The target, a DUF1987 domain-containing protein from Bacteroidota, has this sequence: MESIQISATENSPEINFNINEGLFIIKGKSIVSEVDKFYAPILDWLQEFQTKATSEINFIFDLEYFNIFSSKRILFILYTLSDIRARGIDVRVTWYFSMEDDDMKEVGEDYACMVNIPFDFISKSVAHELI
The starting minibinder, 94 residues folded as three helices, has this sequence: RRRRRRRARLRRLAARGGEMSAVDEIIFMLAIQVAMAASLARELERNPEAGEYIEEAYENARELLEEAGVDDPEAQELLDELERLLREARRAAQ

The site on the target combines two helices with nearby loops. One helix offers Phe69, Ser71, Lys72, Leu75, Phe76 and Tyr79. The other mixes acidic residues (Asp102, Asp103, Glu106, Glu109, Asp110) with greasy ones (Met104, Val107, Tyr111, Met114). The loops add Lys29, Ile31, Glu64, Tyr65, Phe66, Asn67, Ile68, Glu100 and Asp101. In the starting design, arginines on binder helix 1 face the acidic helix, helix 2 lays Phe28, Met29, Ile32 and Met36 over the greasy surface, and helix 3 reaches Lys29, Ile31, Tyr65, Ile68 and Phe69. Both the structures and the outcomes below come from a prediction model, not from measurement, and may not reflect real binding.

The first candidate carries two mutations, Leu10 to Asp on helix 1 and Glu25 to Asp on helix 2. Together they are predicted to be harmless, and the running best stays the starting design. Leu10 rests against the target's Asp110 and Met114, and Asp10 keeps no steady contact. Asp25 still forms the salt bridge to Lys72 that Glu25 makes. An acidic residue at position 10 suits neither a greasy methionine nor an acidic neighbour, so the lack of a penalty is not explained by the contacts.

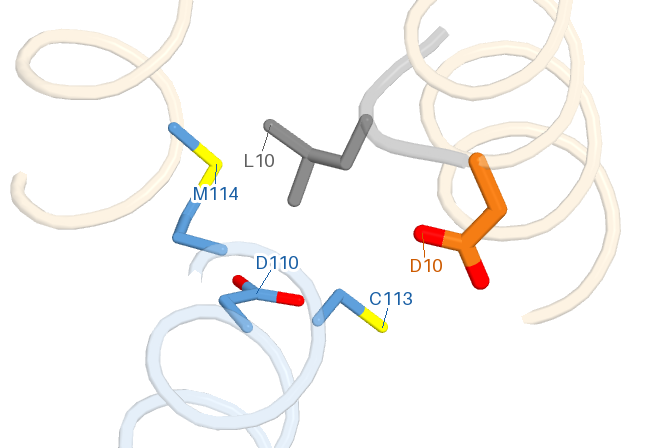
Leu10 to Asp, with the old side chain in gray, the new one in orange and the target's Asp110, Cys113 and Met114 in blue. Each close-up shows one of several predicted models, with close polar atoms joined by dashes; only those that persist from model to model count as bonds in the text.

The next candidate combines three helix 2 mutations: Glu25 to Asp, Met29 to Gln and Arg42 to Ser. The modelled interface deteriorates, and the running best is unchanged. Asp25 keeps its salt bridge to Lys72, and Gln29 still covers Ile68 and Lys72 as Met29 does. The visible loss is at position 42, where Arg42 bridges Asp101 and Asp103 and Ser42 reaches nothing steadily. Losing a positive charge beside two acids may contribute, but the three mutations are not separated.

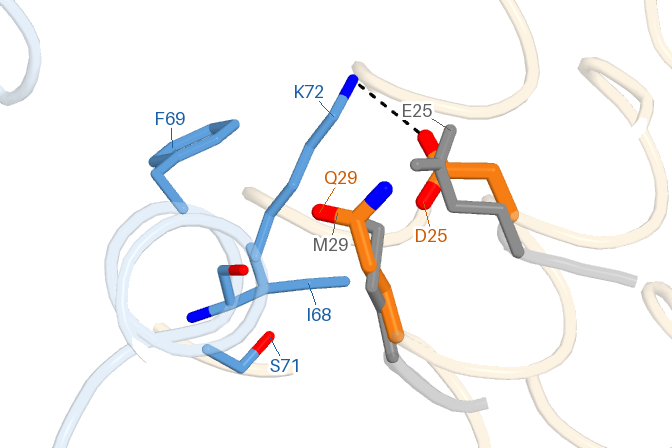
Met29 to Gln and Glu25 to Asp, near the target's Ile68, Phe69, Ser71 and Lys72.

Another candidate again changes helix 2, with Ile32 to Tyr, Gln33 to Met and Arg42 to His. Predicted affinity falls sharply, and the mutations are dropped. Ile32 sits against Phe66, Ser71 and Val107, while Gln33 hydrogen-bonds to Tyr65 and to the backbone of Phe66. In the new model all three replacements are placed too uncertainly for their contacts to be read. A bulky tyrosine in place of isoleucine may not fit this packed spot, though the trial cannot say which mutation does the harm.

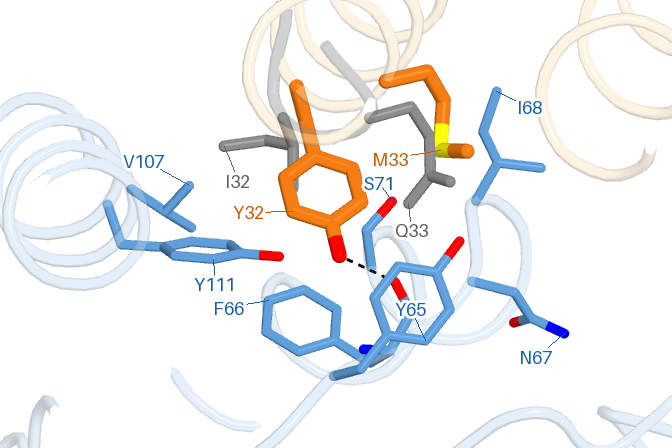
Ile32 to Tyr and Gln33 to Met, near the target's Tyr65, Phe66, Asn67, Ile68, Ser71, Val107 and Tyr111.

On helix 3, a candidate pairs Tyr53 to Lys with Asn60 to Gln. Predicted affinity holds level, so the starting design remains the running best. Tyr53 hydrogen-bonds to Lys29 and lies against Ile31 and Tyr65; Lys53 only grazes Tyr65. Gln60 keeps the contact with Phe69 that Asn60 has. Lysine brings a positive charge near the target's own Lys29, which should not help, yet the model shows no net cost.

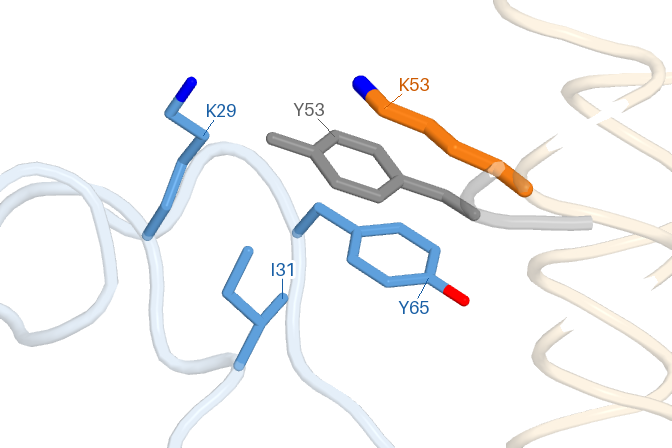
Tyr53 to Lys, near the target's Lys29, Ile31 and Tyr65.

Three positions change in the next candidate: Arg1 to Lys in the leading loop, Arg6 to Glu on helix 1 and Arg42 to Gln on helix 2. The set is predicted to be harmless, and it is not carried forward. Residue 1 has no steady contact in either form. Arg6 bridges Glu106 and Asp110, and Glu6 loses both. Gln42 replaces the salt bridges of Arg42 with a hydrogen bond to Asp103. Neighbouring arginines may cover for the charge lost at position 6.

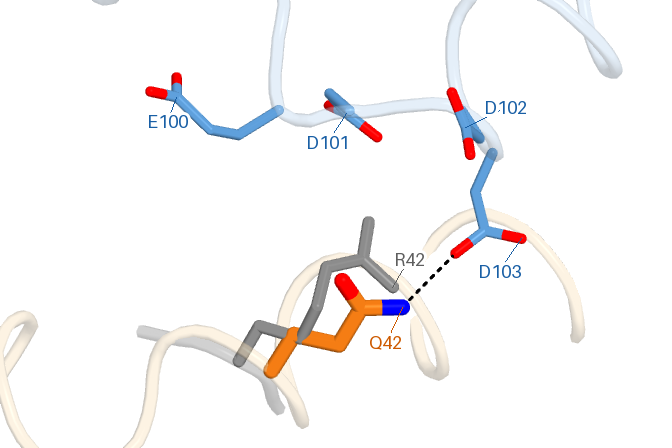
Arg42 to Gln, near the target's Glu100, Asp101, Asp102 and Asp103.

A candidate with Asn47 to Arg, in the loop before helix 3, and Tyr53 to Leu, on helix 3, follows. The modelled interface improves, and both mutations enter the running best. Asn47 has no steady contact; Arg47 lies against Glu64 and forms a salt bridge with it, despite sitting close to the like-charged Lys29. Leu53 gives up the hydrogen bond to Lys29 but still covers Ile31 and Tyr65. The new charge pair at Glu64 is a plausible source of the gain, although the two mutations are not tested apart.

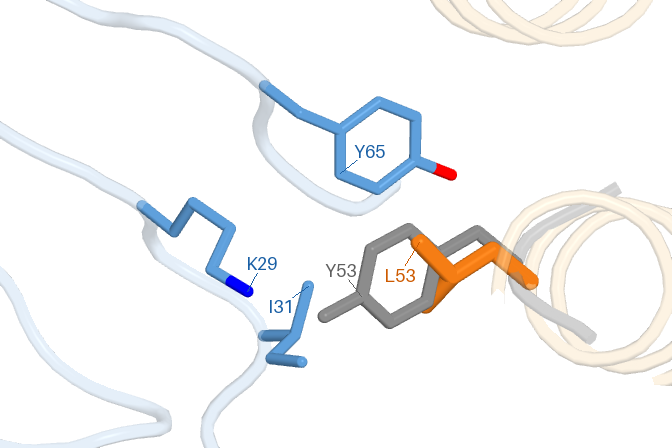
Tyr53 to Leu, near the target's Lys29, Ile31 and Tyr65.

With those two in place, the next candidate adds Gly18 to Pro, in the loop between helices 1 and 2, and Ala35 to Thr on helix 2. Predicted affinity rises again, and both are carried forward. Gly18 makes no steady contact, whereas Pro18 rests against Tyr79. Ala35 only grazes Asp103 and Val107; Thr35 lies firmly against both and also against Glu106. Larger side chains may simply cover more of the target here, and the shares of the two mutations are unknown.

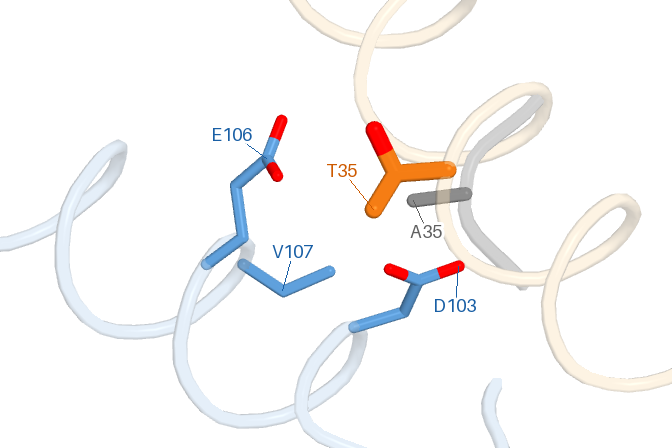
Ala35 to Thr, near the target's Asp103, Glu106 and Val107.

The following candidate tries Arg42 to Lys on helix 2 and Asn60 to Ser on helix 3. The pair is predicted to make no real difference, so the running best stands. Lys42 keeps the salt bridge to Asp103, as expected when one positive side chain replaces another. Ser60 still touches Phe69.

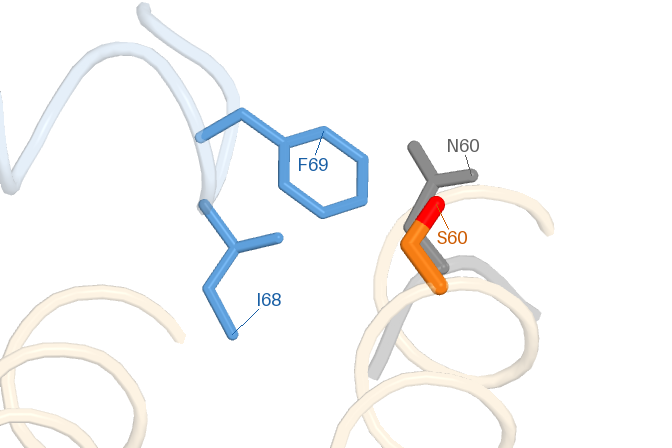
Asn60 to Ser, near the target's Ile68 and Phe69.

Three mutations arrive together in the next candidate: Leu10 to Ile on helix 1, and Glu25 to Met and Met36 to Ala on helix 2. The combination is predicted to be helpful, and all three join the running best. Ile10 keeps its contact with Asp110 and adds Cys113. Met25 trades the salt bridge with Lys72 for contact with Lys72, Leu75 and Phe76. Ala36 retains Tyr65 but loses Phe66 and Met104. Greasy contact at position 25 may outweigh the lost charge pair, but the gain belongs to the set as a whole.

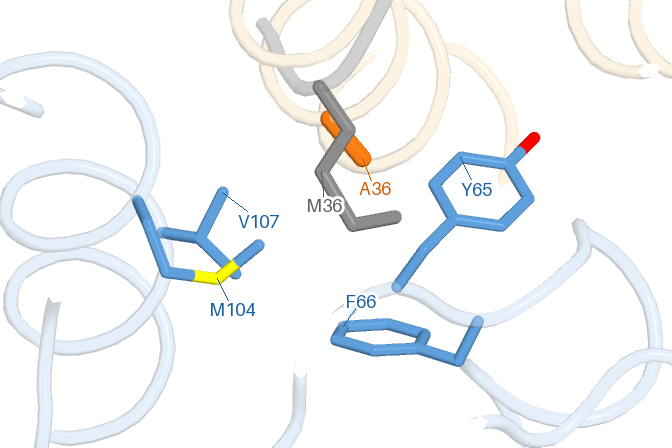
Met36 to Ala, near the target's Tyr65, Phe66, Met104 and Val107.

Against this updated design, a candidate changes Ser39 to Gly on helix 2 and Asn60 to Asp on helix 3. Predicted affinity barely moves, and neither mutation is kept. Ser39 hydrogen-bonds to Asp101, while Gly39, with no side chain to do so, only grazes Asp101 and Asp103. Asp60 holds the same contact with Phe69 as Asn60. The hydrogen bond at position 39 therefore seems to count for little in the model.

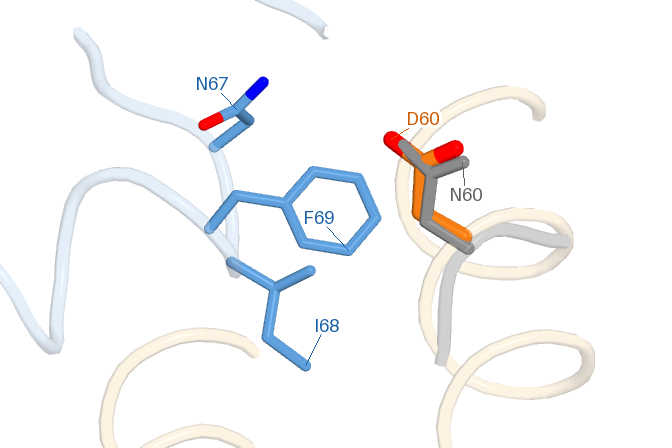
Asn60 to Asp, near the target's Asn67, Ile68 and Phe69.

Helix 2 alone changes in a candidate with Met29 to Gln, Ala38 to Gln and Ser39 to Gly. The three are predicted to be harmless together, and the running best is retained. Gln29 still covers Ile68 and Lys72 and adds a hydrogen bond to the backbone of Ile68. Gln38, like Ala38, makes only slight contact with Asp103, and Gly39 again loses the hydrogen bond to Asp101. The polar gain at position 29 may make up for its lost greasiness.

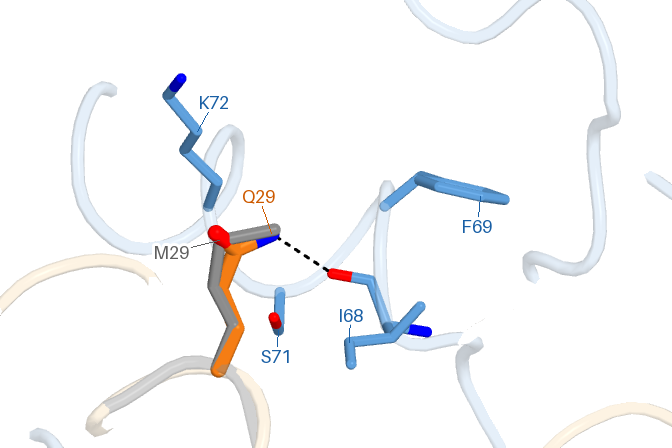
Met29 to Gln, near the target's Ile68, Phe69, Ser71 and Lys72.

Met29 to Gln returns in the next candidate, this time with Asn60 to Asp on helix 3. The outcome is again level, and the running best does not change. Gln29 makes the same hydrogen bond to the backbone of Ile68 and keeps its contacts with Ile68 and Lys72. Asp60 stays against Phe69. Position 29 thus appears to accept a long polar side chain as readily as methionine.

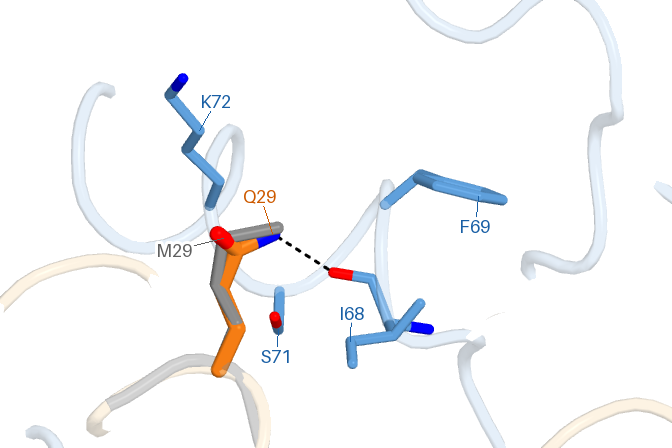
Met29 to Gln, paired with Asn60 to Asp, near the target's Ile68, Phe69, Ser71 and Lys72.

Two neighbours on helix 2 change next, Phe28 to Trp and Met29 to Ala. The modelled interface deteriorates, and both are rejected. Trp28 keeps Leu75, Tyr111 and Met114 and adds Ser71, so its own contacts do not look poorer. Ala29 keeps Ile68 but no longer reaches Lys72. The shorter side chain at 29 or the larger ring at 28 could be responsible; the trial does not tell them apart.

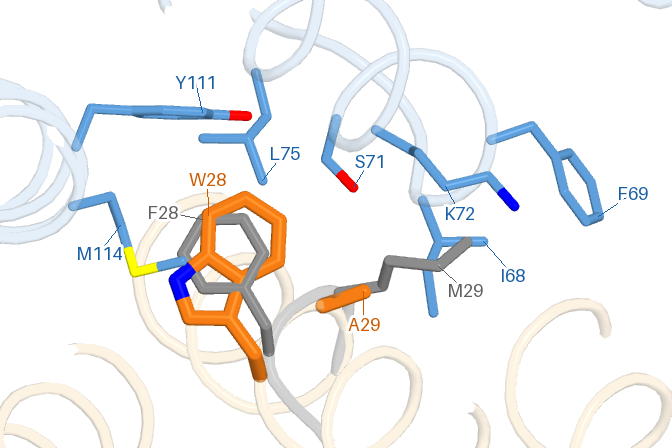
Phe28 to Trp and Met29 to Ala, near the target's Ile68, Phe69, Ser71, Lys72, Leu75, Tyr111 and Met114.

Another candidate takes Ser39 to Gly and Arg42 to Asn on helix 2 with Glu59 to Ala on helix 3. It is predicted to perform on a par with the running best, which stays in place. Arg42 bridges Asp101 and Asp103 and hydrogen-bonds to the backbone of Glu100; Asn42 retains one hydrogen bond, to Asp103. Gly39 only grazes the acidic loop, and residue 59 has no steady contact in either form. A polar side chain at position 42 may preserve enough of the interaction.

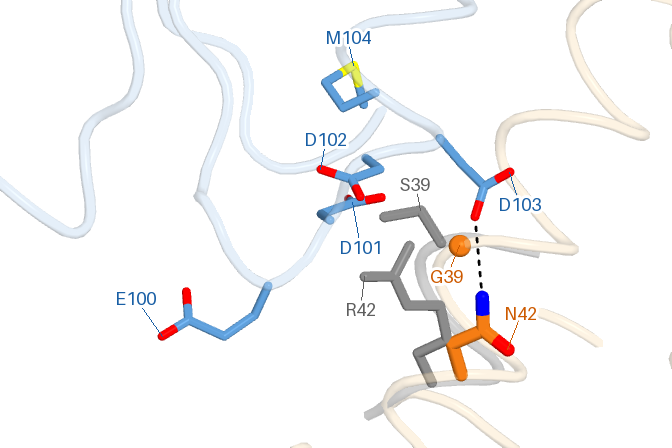
Arg42 to Asn and Ser39 to Gly, near the target's Glu100, Asp101, Asp102, Asp103 and Met104.

Arg4 to Ala on helix 1 and Ala38 to Gln on helix 2 make up the next candidate. Predicted affinity is essentially unchanged, and the running best remains. Residue 4 touches nothing steadily before or after. Gln38 turns the slight contact of Ala38 into a hydrogen bond with Asp103, a modest polar gain that does not register in the prediction.

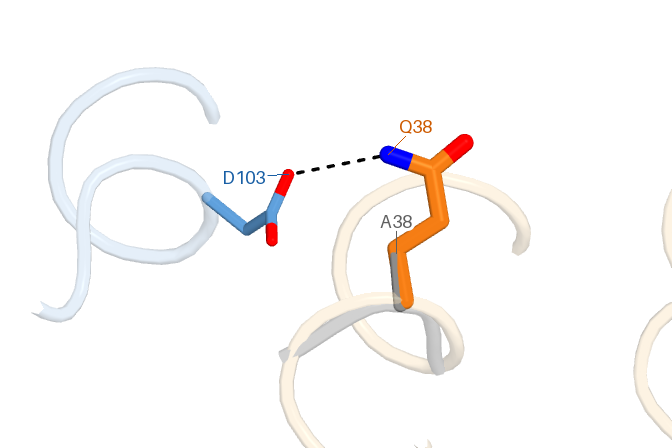
Ala38 to Gln, near the target's Asp103.

A candidate with Gln33 to Ile and Ala36 to Val, both on helix 2, comes next. The net effect is predicted to be neutral, and neither is carried forward. Ile33 still lies against Asn67 and Ile68 but loses the hydrogen bonds of Gln33 to Tyr65 and to the backbone of Ile68. Val36 keeps Tyr65 and gains Phe66, Met104 and Val107. The added greasy contact may offset the lost polar ones.

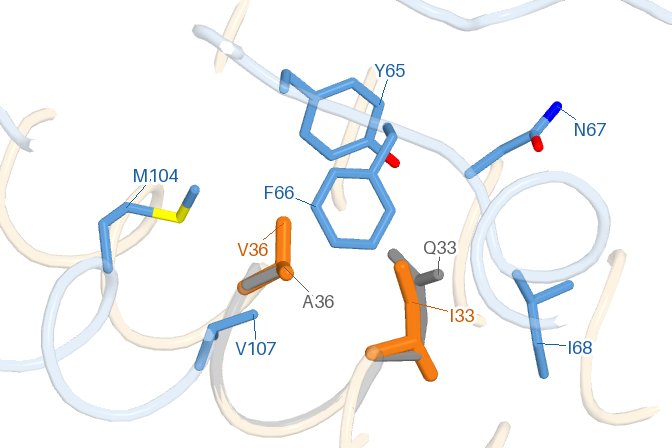
Gln33 to Ile and Ala36 to Val, near the target's Tyr65, Phe66, Asn67, Ile68, Met104 and Val107.

Next come Arg42 to Asn on helix 2 and Asn60 to Asp and Ala68 to Lys on helix 3. These are predicted to be harmless, leaving the running best as it is. Asn42 again keeps a hydrogen bond to Asp103 in place of the salt bridges, and Asp60 again stays on Phe69. Position 68 has no steady contact as alanine or as lysine, which fits its lack of effect.

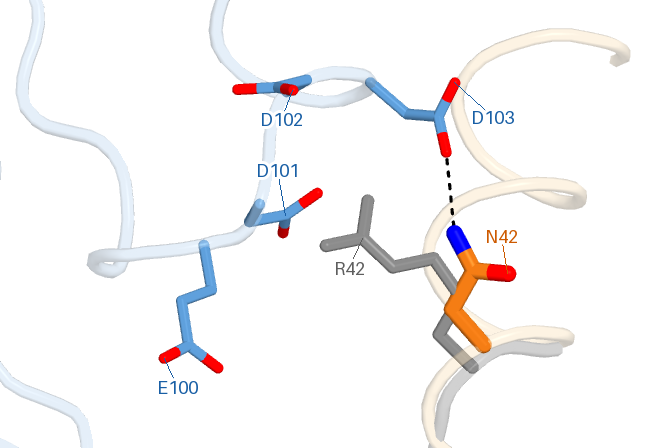
Arg42 to Asn, near the target's Glu100, Asp101, Asp102 and Asp103.

A candidate with Phe28 to Tyr and Ala38 to Leu on helix 2 and Ala61 to Thr on helix 3 is also compared with the running best. The combination is predicted to be harmful and is discarded. Tyr28 gains a hydrogen bond to the backbone of Asp110 and keeps Met114, but loses Leu75 and Tyr111. Leu38 gains contact with Asp103, and Thr61 only grazes Ile68, as Ala61 does. A polar hydroxyl may suit this greasy pocket less well than plain phenylalanine, though the other two mutations could contribute.

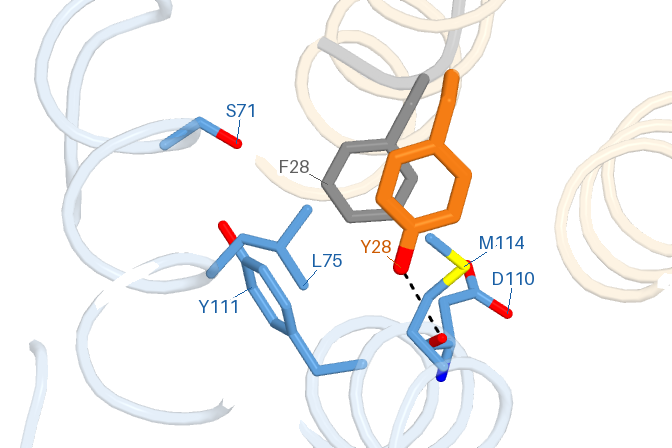
Phe28 to Tyr, near the target's Ser71, Leu75, Asp110, Tyr111 and Met114.

The best design overall is the running best left standing, with Leu10 to Ile, Gly18 to Pro, Glu25 to Met, Ala35 to Thr, Met36 to Ala, Asn47 to Arg and Tyr53 to Leu; its predicted affinity is far above that of the start: RRRRRRRARIRRLAARGPEMSAVDMIIFMLAIQVTAAASLARELERRPEAGELIEEAYENARELLEEAGVDDPEAQELLDELERLLREARRAAQ

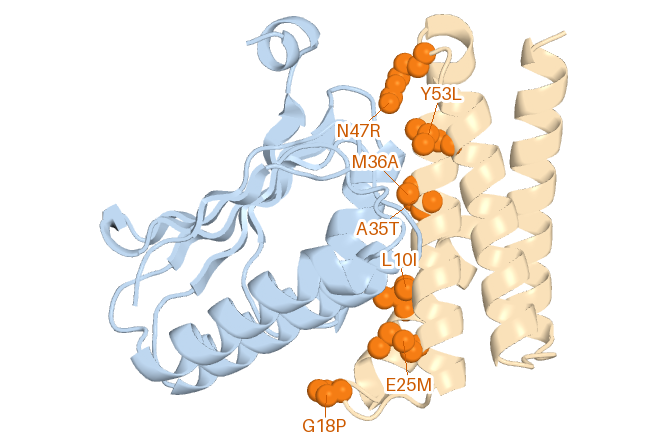
The whole final complex, with the target in pale blue, the binder in pale orange and the side chains that differ from the start as orange spheres.

The predictions favor a binder whose second helix carries a greasy core. Phe28 covers Leu75, Tyr111 and Met114, and both candidates that replace it fare worse, always alongside other mutations. Ile32 fills the space by Phe66, Ser71 and Val107, and a bulky tyrosine there is best avoided, with the same caution. Position 29 takes methionine or glutamine, while alanine appears only in a losing pair. Methionine at 25, threonine at 35 and proline at 18 add contact in winning sets, and position 36 accepts alanine or valine.

Around this core, the acidic helix and loop suit positive or polar side chains. Position 42 tolerates arginine, lysine, glutamine or asparagine, while serine and histidine occur only in losing combinations. Arginine at 47 pairs with Glu64, and leucine at 53 covers Ile31 and Tyr65. Positions 39 and 60 are forgiving, so they offer little to gain from the changes tried. What to avoid, as far as these predictions go, is disturbing Phe28 or Ile32, or leaving position 42 without a side chain that can reach the acids.